Point mutations in a minibinder against a bacterial AAA ATPase

The target was a bacterial AAA ATPase, or possibly one domain of it: MPAPLASQIEDVLPRTRDAYYKLVLAVGPARTGKTAMLTELADQHSWPRLNVNLCLSERLLELTHRQRATRVAGILDDMVRRENSEVVLLDNIELLFAEELAQDPLRLLQSLSRNRAIIAAWPGGFDGAYLTYAEPGHPEARRYQTPQAVIVKAGDIDQLEAQSLGEEII

The starting binder was: NNLHFDEKVKLLMKTLTPDQQMAVANAMMDIIIAGDDDKLIEKYVKESVRKNKGARDGILEMYRWWLEQQ

Nothing here was measured experimentally; the structures and binding effects are all computational predictions.

The first candidate, M29G, was a large predicted loss for binding. In the binder's second helix, M29 had rested against target N53, E94 and L95, and with glycine the binder could not be placed reliably. Glycine both removes the side chain and tends to loosen a helix, so either could have contributed. The starting design remained the incumbent.

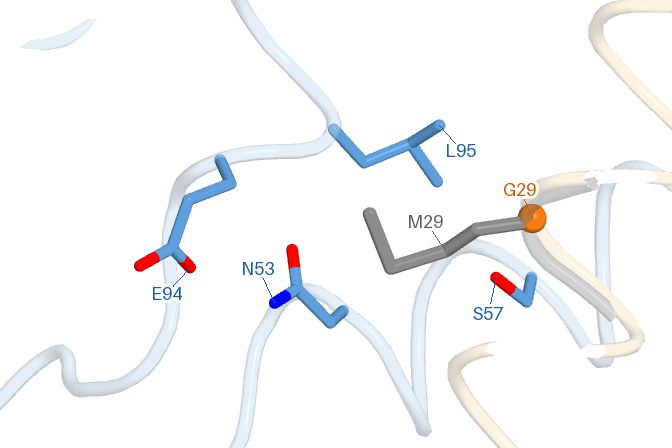
M29G laid onto the earlier design's pose, with the old side chain in gray, the new residue in orange and target N53, S57, E94 and L95 in blue. Throughout, dashed lines are the polar contacts of just the one model drawn; some don't hold up in repeat predictions, and the text doesn't count them.

For H4T, the computed outcome against the incumbent was a large gain. The histidine, in a loop near the binder's N terminus, had only grazed target E62, whereas threonine hydrogen-bonded to it. Binder F5 also settled against target L61, and binder D6 met target E58 and made a backbone hydrogen bond to E62, while binder W65 left target L61 and E62. The short hydroxyl side chain probably helped seat this whole segment. H4T was carried forward.

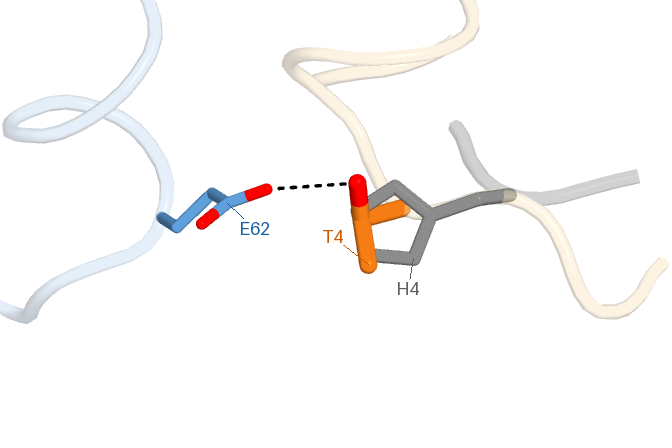
H4T beside target E62.

Carrying Q69I, the binder was expected to attach about as firmly as the incumbent. Q69, in the fourth helix, had hydrogen-bonded to the backbone of target L61, and isoleucine merely brushed L61 and E62. That bond was apparently worth little. Q69 stayed.

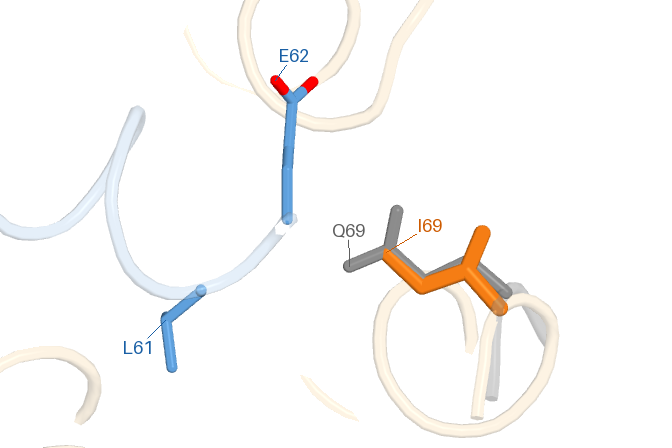
Q69I with target L61 and E62.

G35N left the modelled hold looser than the incumbent's. This loop glycine had skimmed target H65, R68 and E100, and asparagine pressed against H65 and E100. Elsewhere, binder F5 lost its backbone hydrogen bond to target E62, binder I32 its contact with target L101, and binder W66 its bond to the target backbone at L61. The added side chain may have nudged the binder out of register.

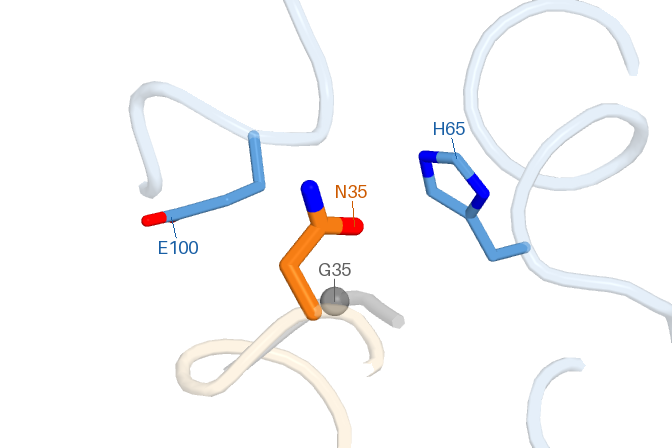
G35N with target H65 and E100.

According to the prediction, the D6S variant bound better than the incumbent. The aspartate, in the first helix, had put a negative charge near target E62. Serine kept the contact with target E58 and the backbone hydrogen bond to E62, and added a side-chain bond to E62. Relief of repulsion at this acidic patch was a likely cause. D6S joined H4T in the incumbent.

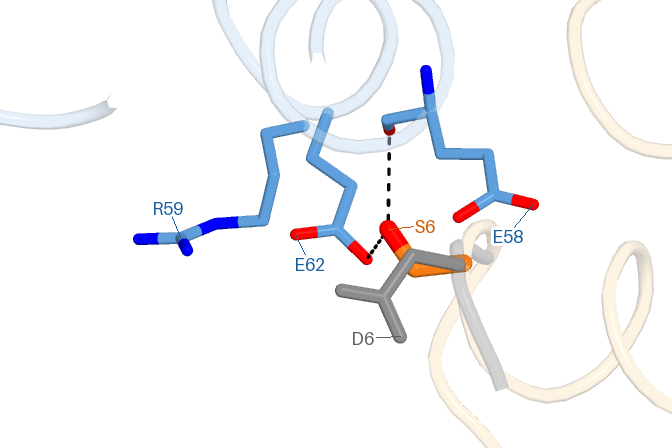
D6S with target E58, R59 and E62.

M29P was a large computed loss for binding. The incumbent's methionine lay against target N53 and L95, but the proline variant had no dependable binding position. Proline lacks the amide hydrogen a helix needs, so, as with glycine, damage to the second helix was a plausible explanation.

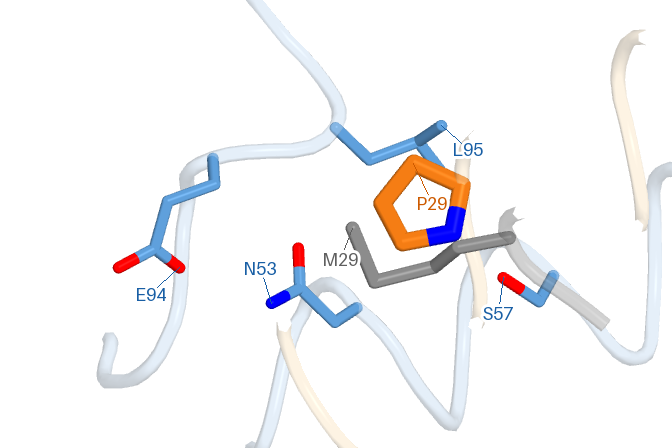
M29P near target N53, S57, E94 and L95.

With the incumbent as the comparison, the predicted outcome for K10E was a wash. K10, in the first helix, had formed a salt bridge with target E58, and glutamate put a like charge there instead. The contacts did not explain this tolerance, although solvent-exposed charge pairs often contribute little. K10 was retained.

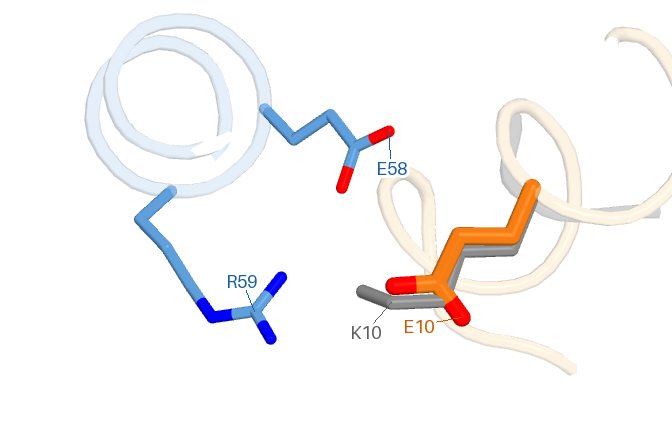
K10E with target E58 and R59.

With S6R, the binder was predicted to attach about as firmly as before. Arginine gave up serine's side-chain hydrogen bond to target E62 but kept the backbone bond and the contact with E58. It also reached target R59, despite their shared positive charge. This suggested that the earlier gain owed more to removing aspartate than to adding a hydroxyl. Serine stayed.

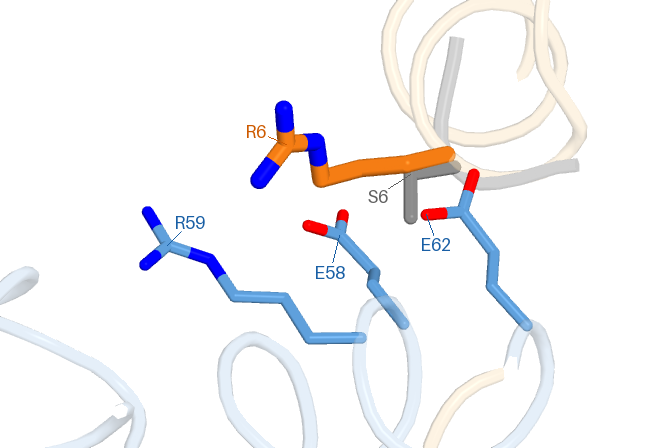
S6R with target E58, R59 and E62.

K51R left the computed grip essentially as it was. Neither side chain at this position in the third helix made a lasting contact with the target, and the charge was unchanged. The mutation was not kept.

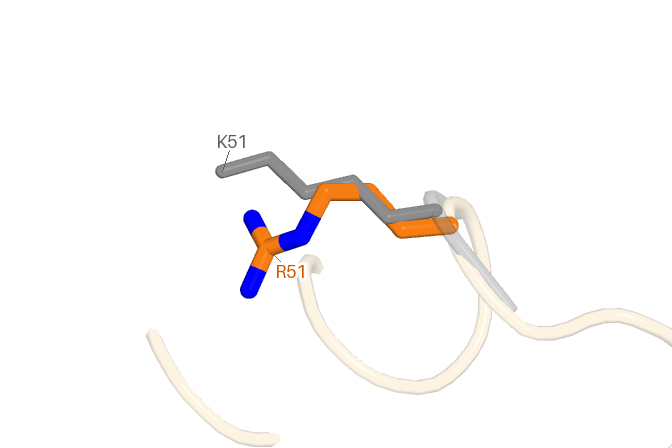
K51R, with no target residue near enough to draw.

In the prediction, the M13W variant bound worse than the incumbent. Both methionine and tryptophan, projecting from the first helix, leaned on target L54, so the contacts alone gave no reason. A rigid indole may have fitted the space less well than a flexible methionine.

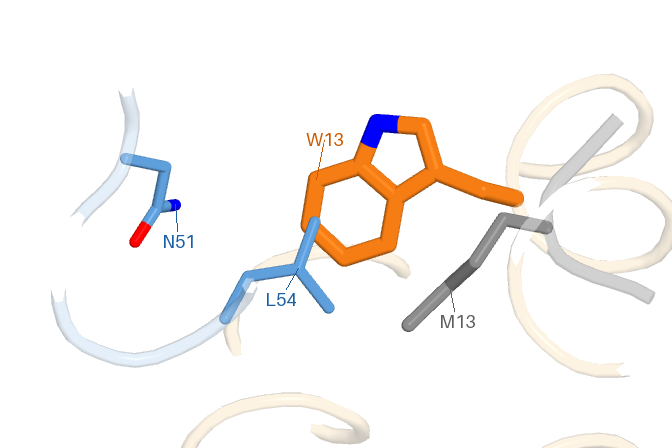
M13W with target N51 and L54.

D36P was predicted to be neutral for binding. D36, in the loop after the second helix, had both touched and hydrogen-bonded to target H65. Proline kept only the touch, suggesting that the bond was dispensable and that the loop could accept a constrained backbone. The incumbent stood.

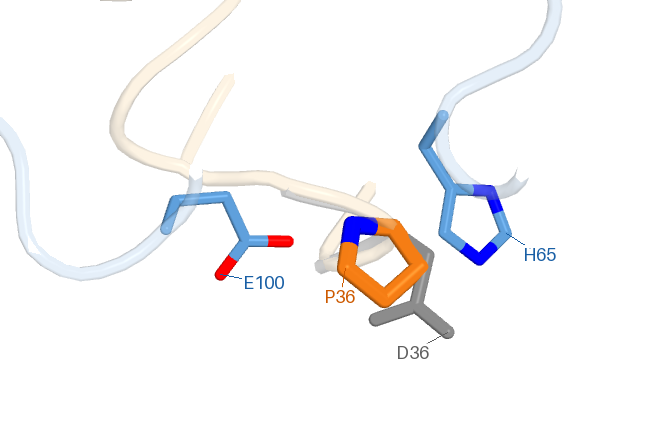
D36P with target H65 and E100.

For D36Y, the modelled outcome against the incumbent was a loss. Tyrosine preserved both the contact and the hydrogen bond with target H65, but binder W66 no longer bonded to the backbone of target L61. Accommodating the large ring may have disturbed the neighbouring interface.

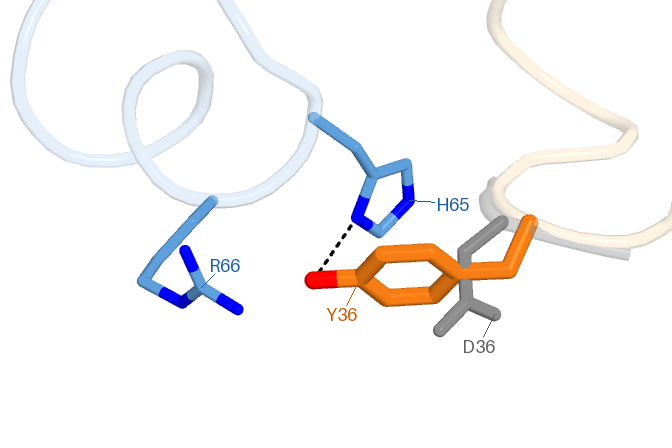
D36Y with target H65 and R66.

Carrying D36L, the binder was expected to attach far less firmly. Leucine lay against target H65 without a hydrogen bond, while binder K10 gained a close contact with target E58. Proline had shed the same bond harmlessly, so the contacts did not account for the drop. A bulky hydrophobic group was perhaps ill suited to this polar spot.

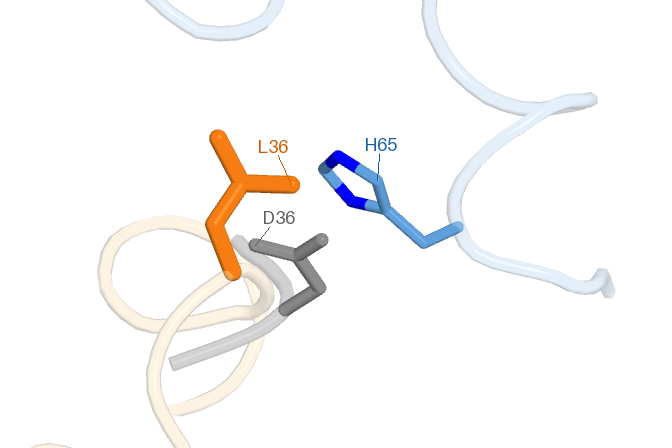
D36L beside target H65.

I32V left the predicted hold much as it was. From the second helix, valine reached the same largely hydrophobic patch as isoleucine, namely target S57, L60, L61, L95 and L101, although binder S6 slipped away from target E58. The smaller branched side chain apparently covered the patch adequately. I32 was retained.

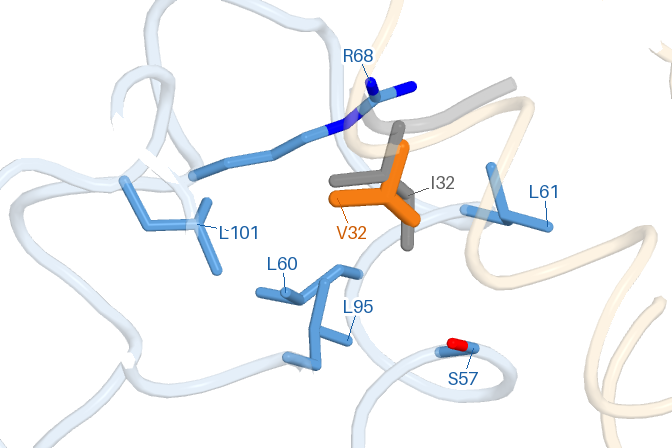
I32V among target S57, L60, L61, R68, L95 and L101.

As modelled, the D36S variant bound about as well as the incumbent and did not replace it. Serine, like proline, stayed against target H65 without the hydrogen bond. Compactness therefore seemed to matter more here than charge or hydrogen bonding.

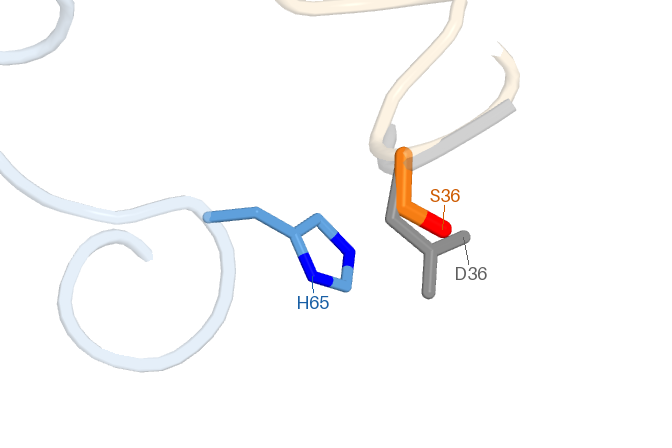
D36S beside target H65.

I31Y was a large predicted loss for binding. Tyrosine, in the second helix, still met target L61 as isoleucine had, but binder F5 lost contact with target E62, and binder W66 lost its hydrogen bond to the L61 backbone. Several binder side chains converged on that leucine, and the ring probably crowded them.

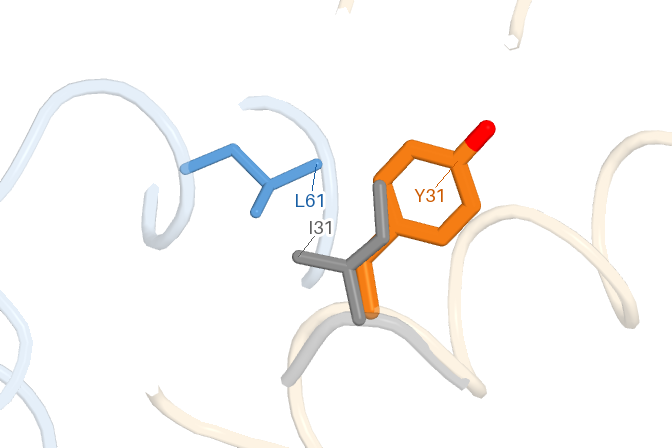
I31Y beside target L61.

Set against the incumbent, the computed outcome for V9K was a large loss. Lysine kept valine's contact from the first helix to target E58 and added a salt bridge to it. However, binder K10 lost its own bridge to E58, and binder T4 its hydrogen bond to target E62. Since the K10 bridge had seemed expendable, the likelier costs were unseating T4 and putting a long charged group in place of a small hydrophobic one.

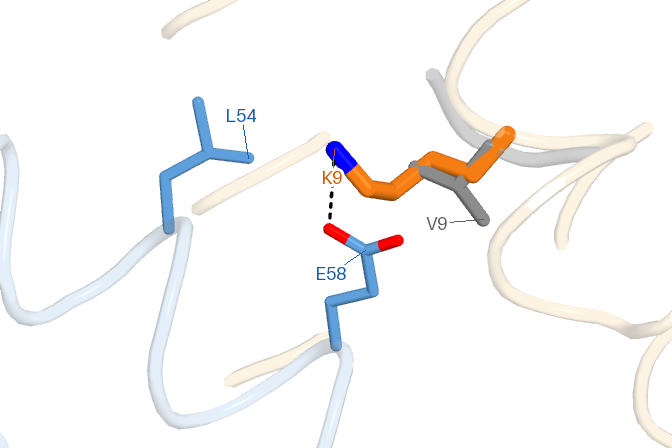
V9K with target L54 and E58.

With M29N, the binder was predicted to attach with roughly equal firmness. Asparagine maintained methionine's contacts with target N53 and L95, and binder M28 picked up target L54. Methionine itself was apparently not required, which fitted the idea that glycine and proline had upset the helix. M29 stayed.

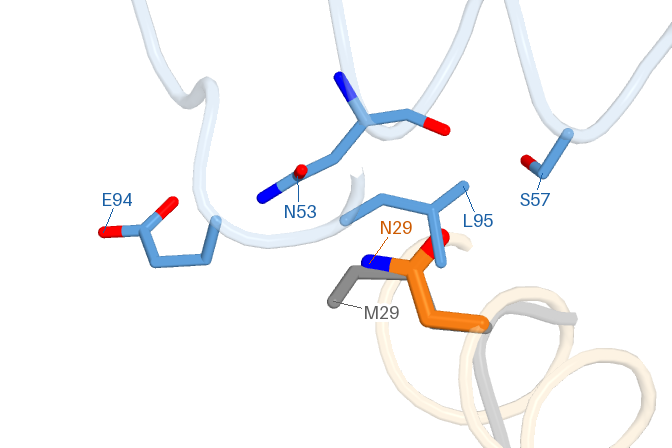
M29N with target N53, S57, E94 and L95.

K10R left the modelled hold about the same as the incumbent's. Arginine reproduced lysine's salt bridge with target E58, at a position where even charge reversal had made little difference. It was not adopted.

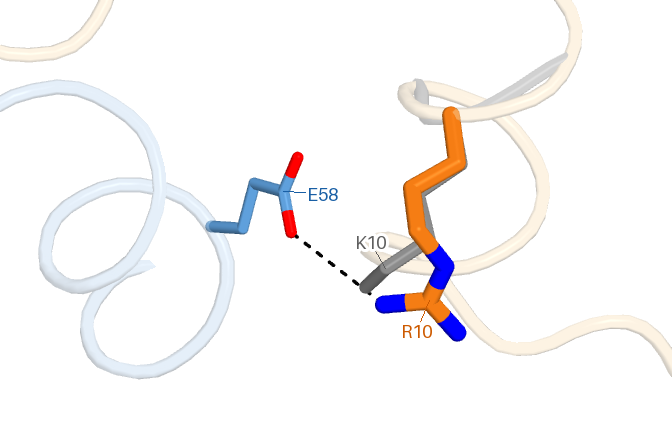
K10R beside target E58.

The best design of the series carried H4T and D6S. It was predicted to bind far better than the start, with a confidently modelled interface, and its sequence was: NNLTFSEKVKLLMKTLTPDQQMAVANAMMDIIIAGDDDKLIEKYVKESVRKNKGARDGILEMYRWWLEQQ

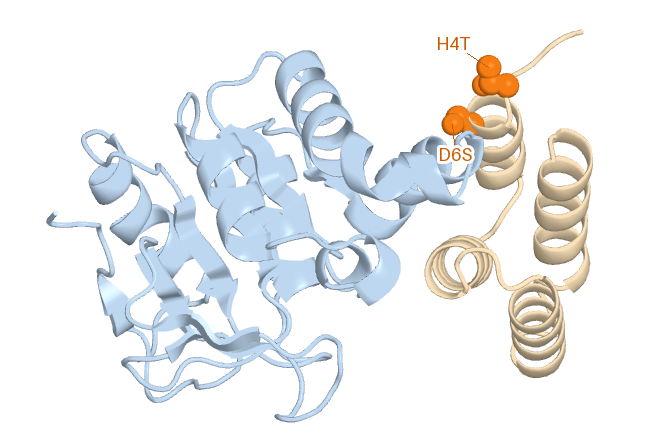
The whole final complex, with the target in pale blue, the binder in pale orange and the side chains changed by H4T and D6S as orange spheres.

Taken together, the predictions favored a binder that covered the target's leucines with hydrophobic side chains and met its glutamates with hydrogen-bond donors. Binder M28, I31 and I32 gathered around target L61 with F5 and W66, and I32 also reached target L60, L95 and L101. Binder M13 and A25 covered target L54. Where these positions were varied, moderate size was preferred: isoleucine or valine served at 32, whereas large aromatics at 13 and especially 31 weakened predicted binding. Position 29, facing target N53 and L95, accepted methionine or asparagine, but not glycine or proline.

The predicted gains came opposite target E58 and E62, from threonine at binder position 4 and a non-acidic residue at 6, either serine or arginine. Nearby, valine at 9 was much preferred to lysine, despite the salt bridge lysine offered. The binder loop facing target H65 did best with glycine at 35 and a compact aspartate, serine or proline at 36, and fared worse with tyrosine or, above all, leucine there. Binder positions 10, 51 and 69 were indifferent to the mutations tried. In general, the predictions argued against adding a local contact at the expense of the hydrogen bonds from binder T4 to target E62 and from binder W66 to the backbone of target L61.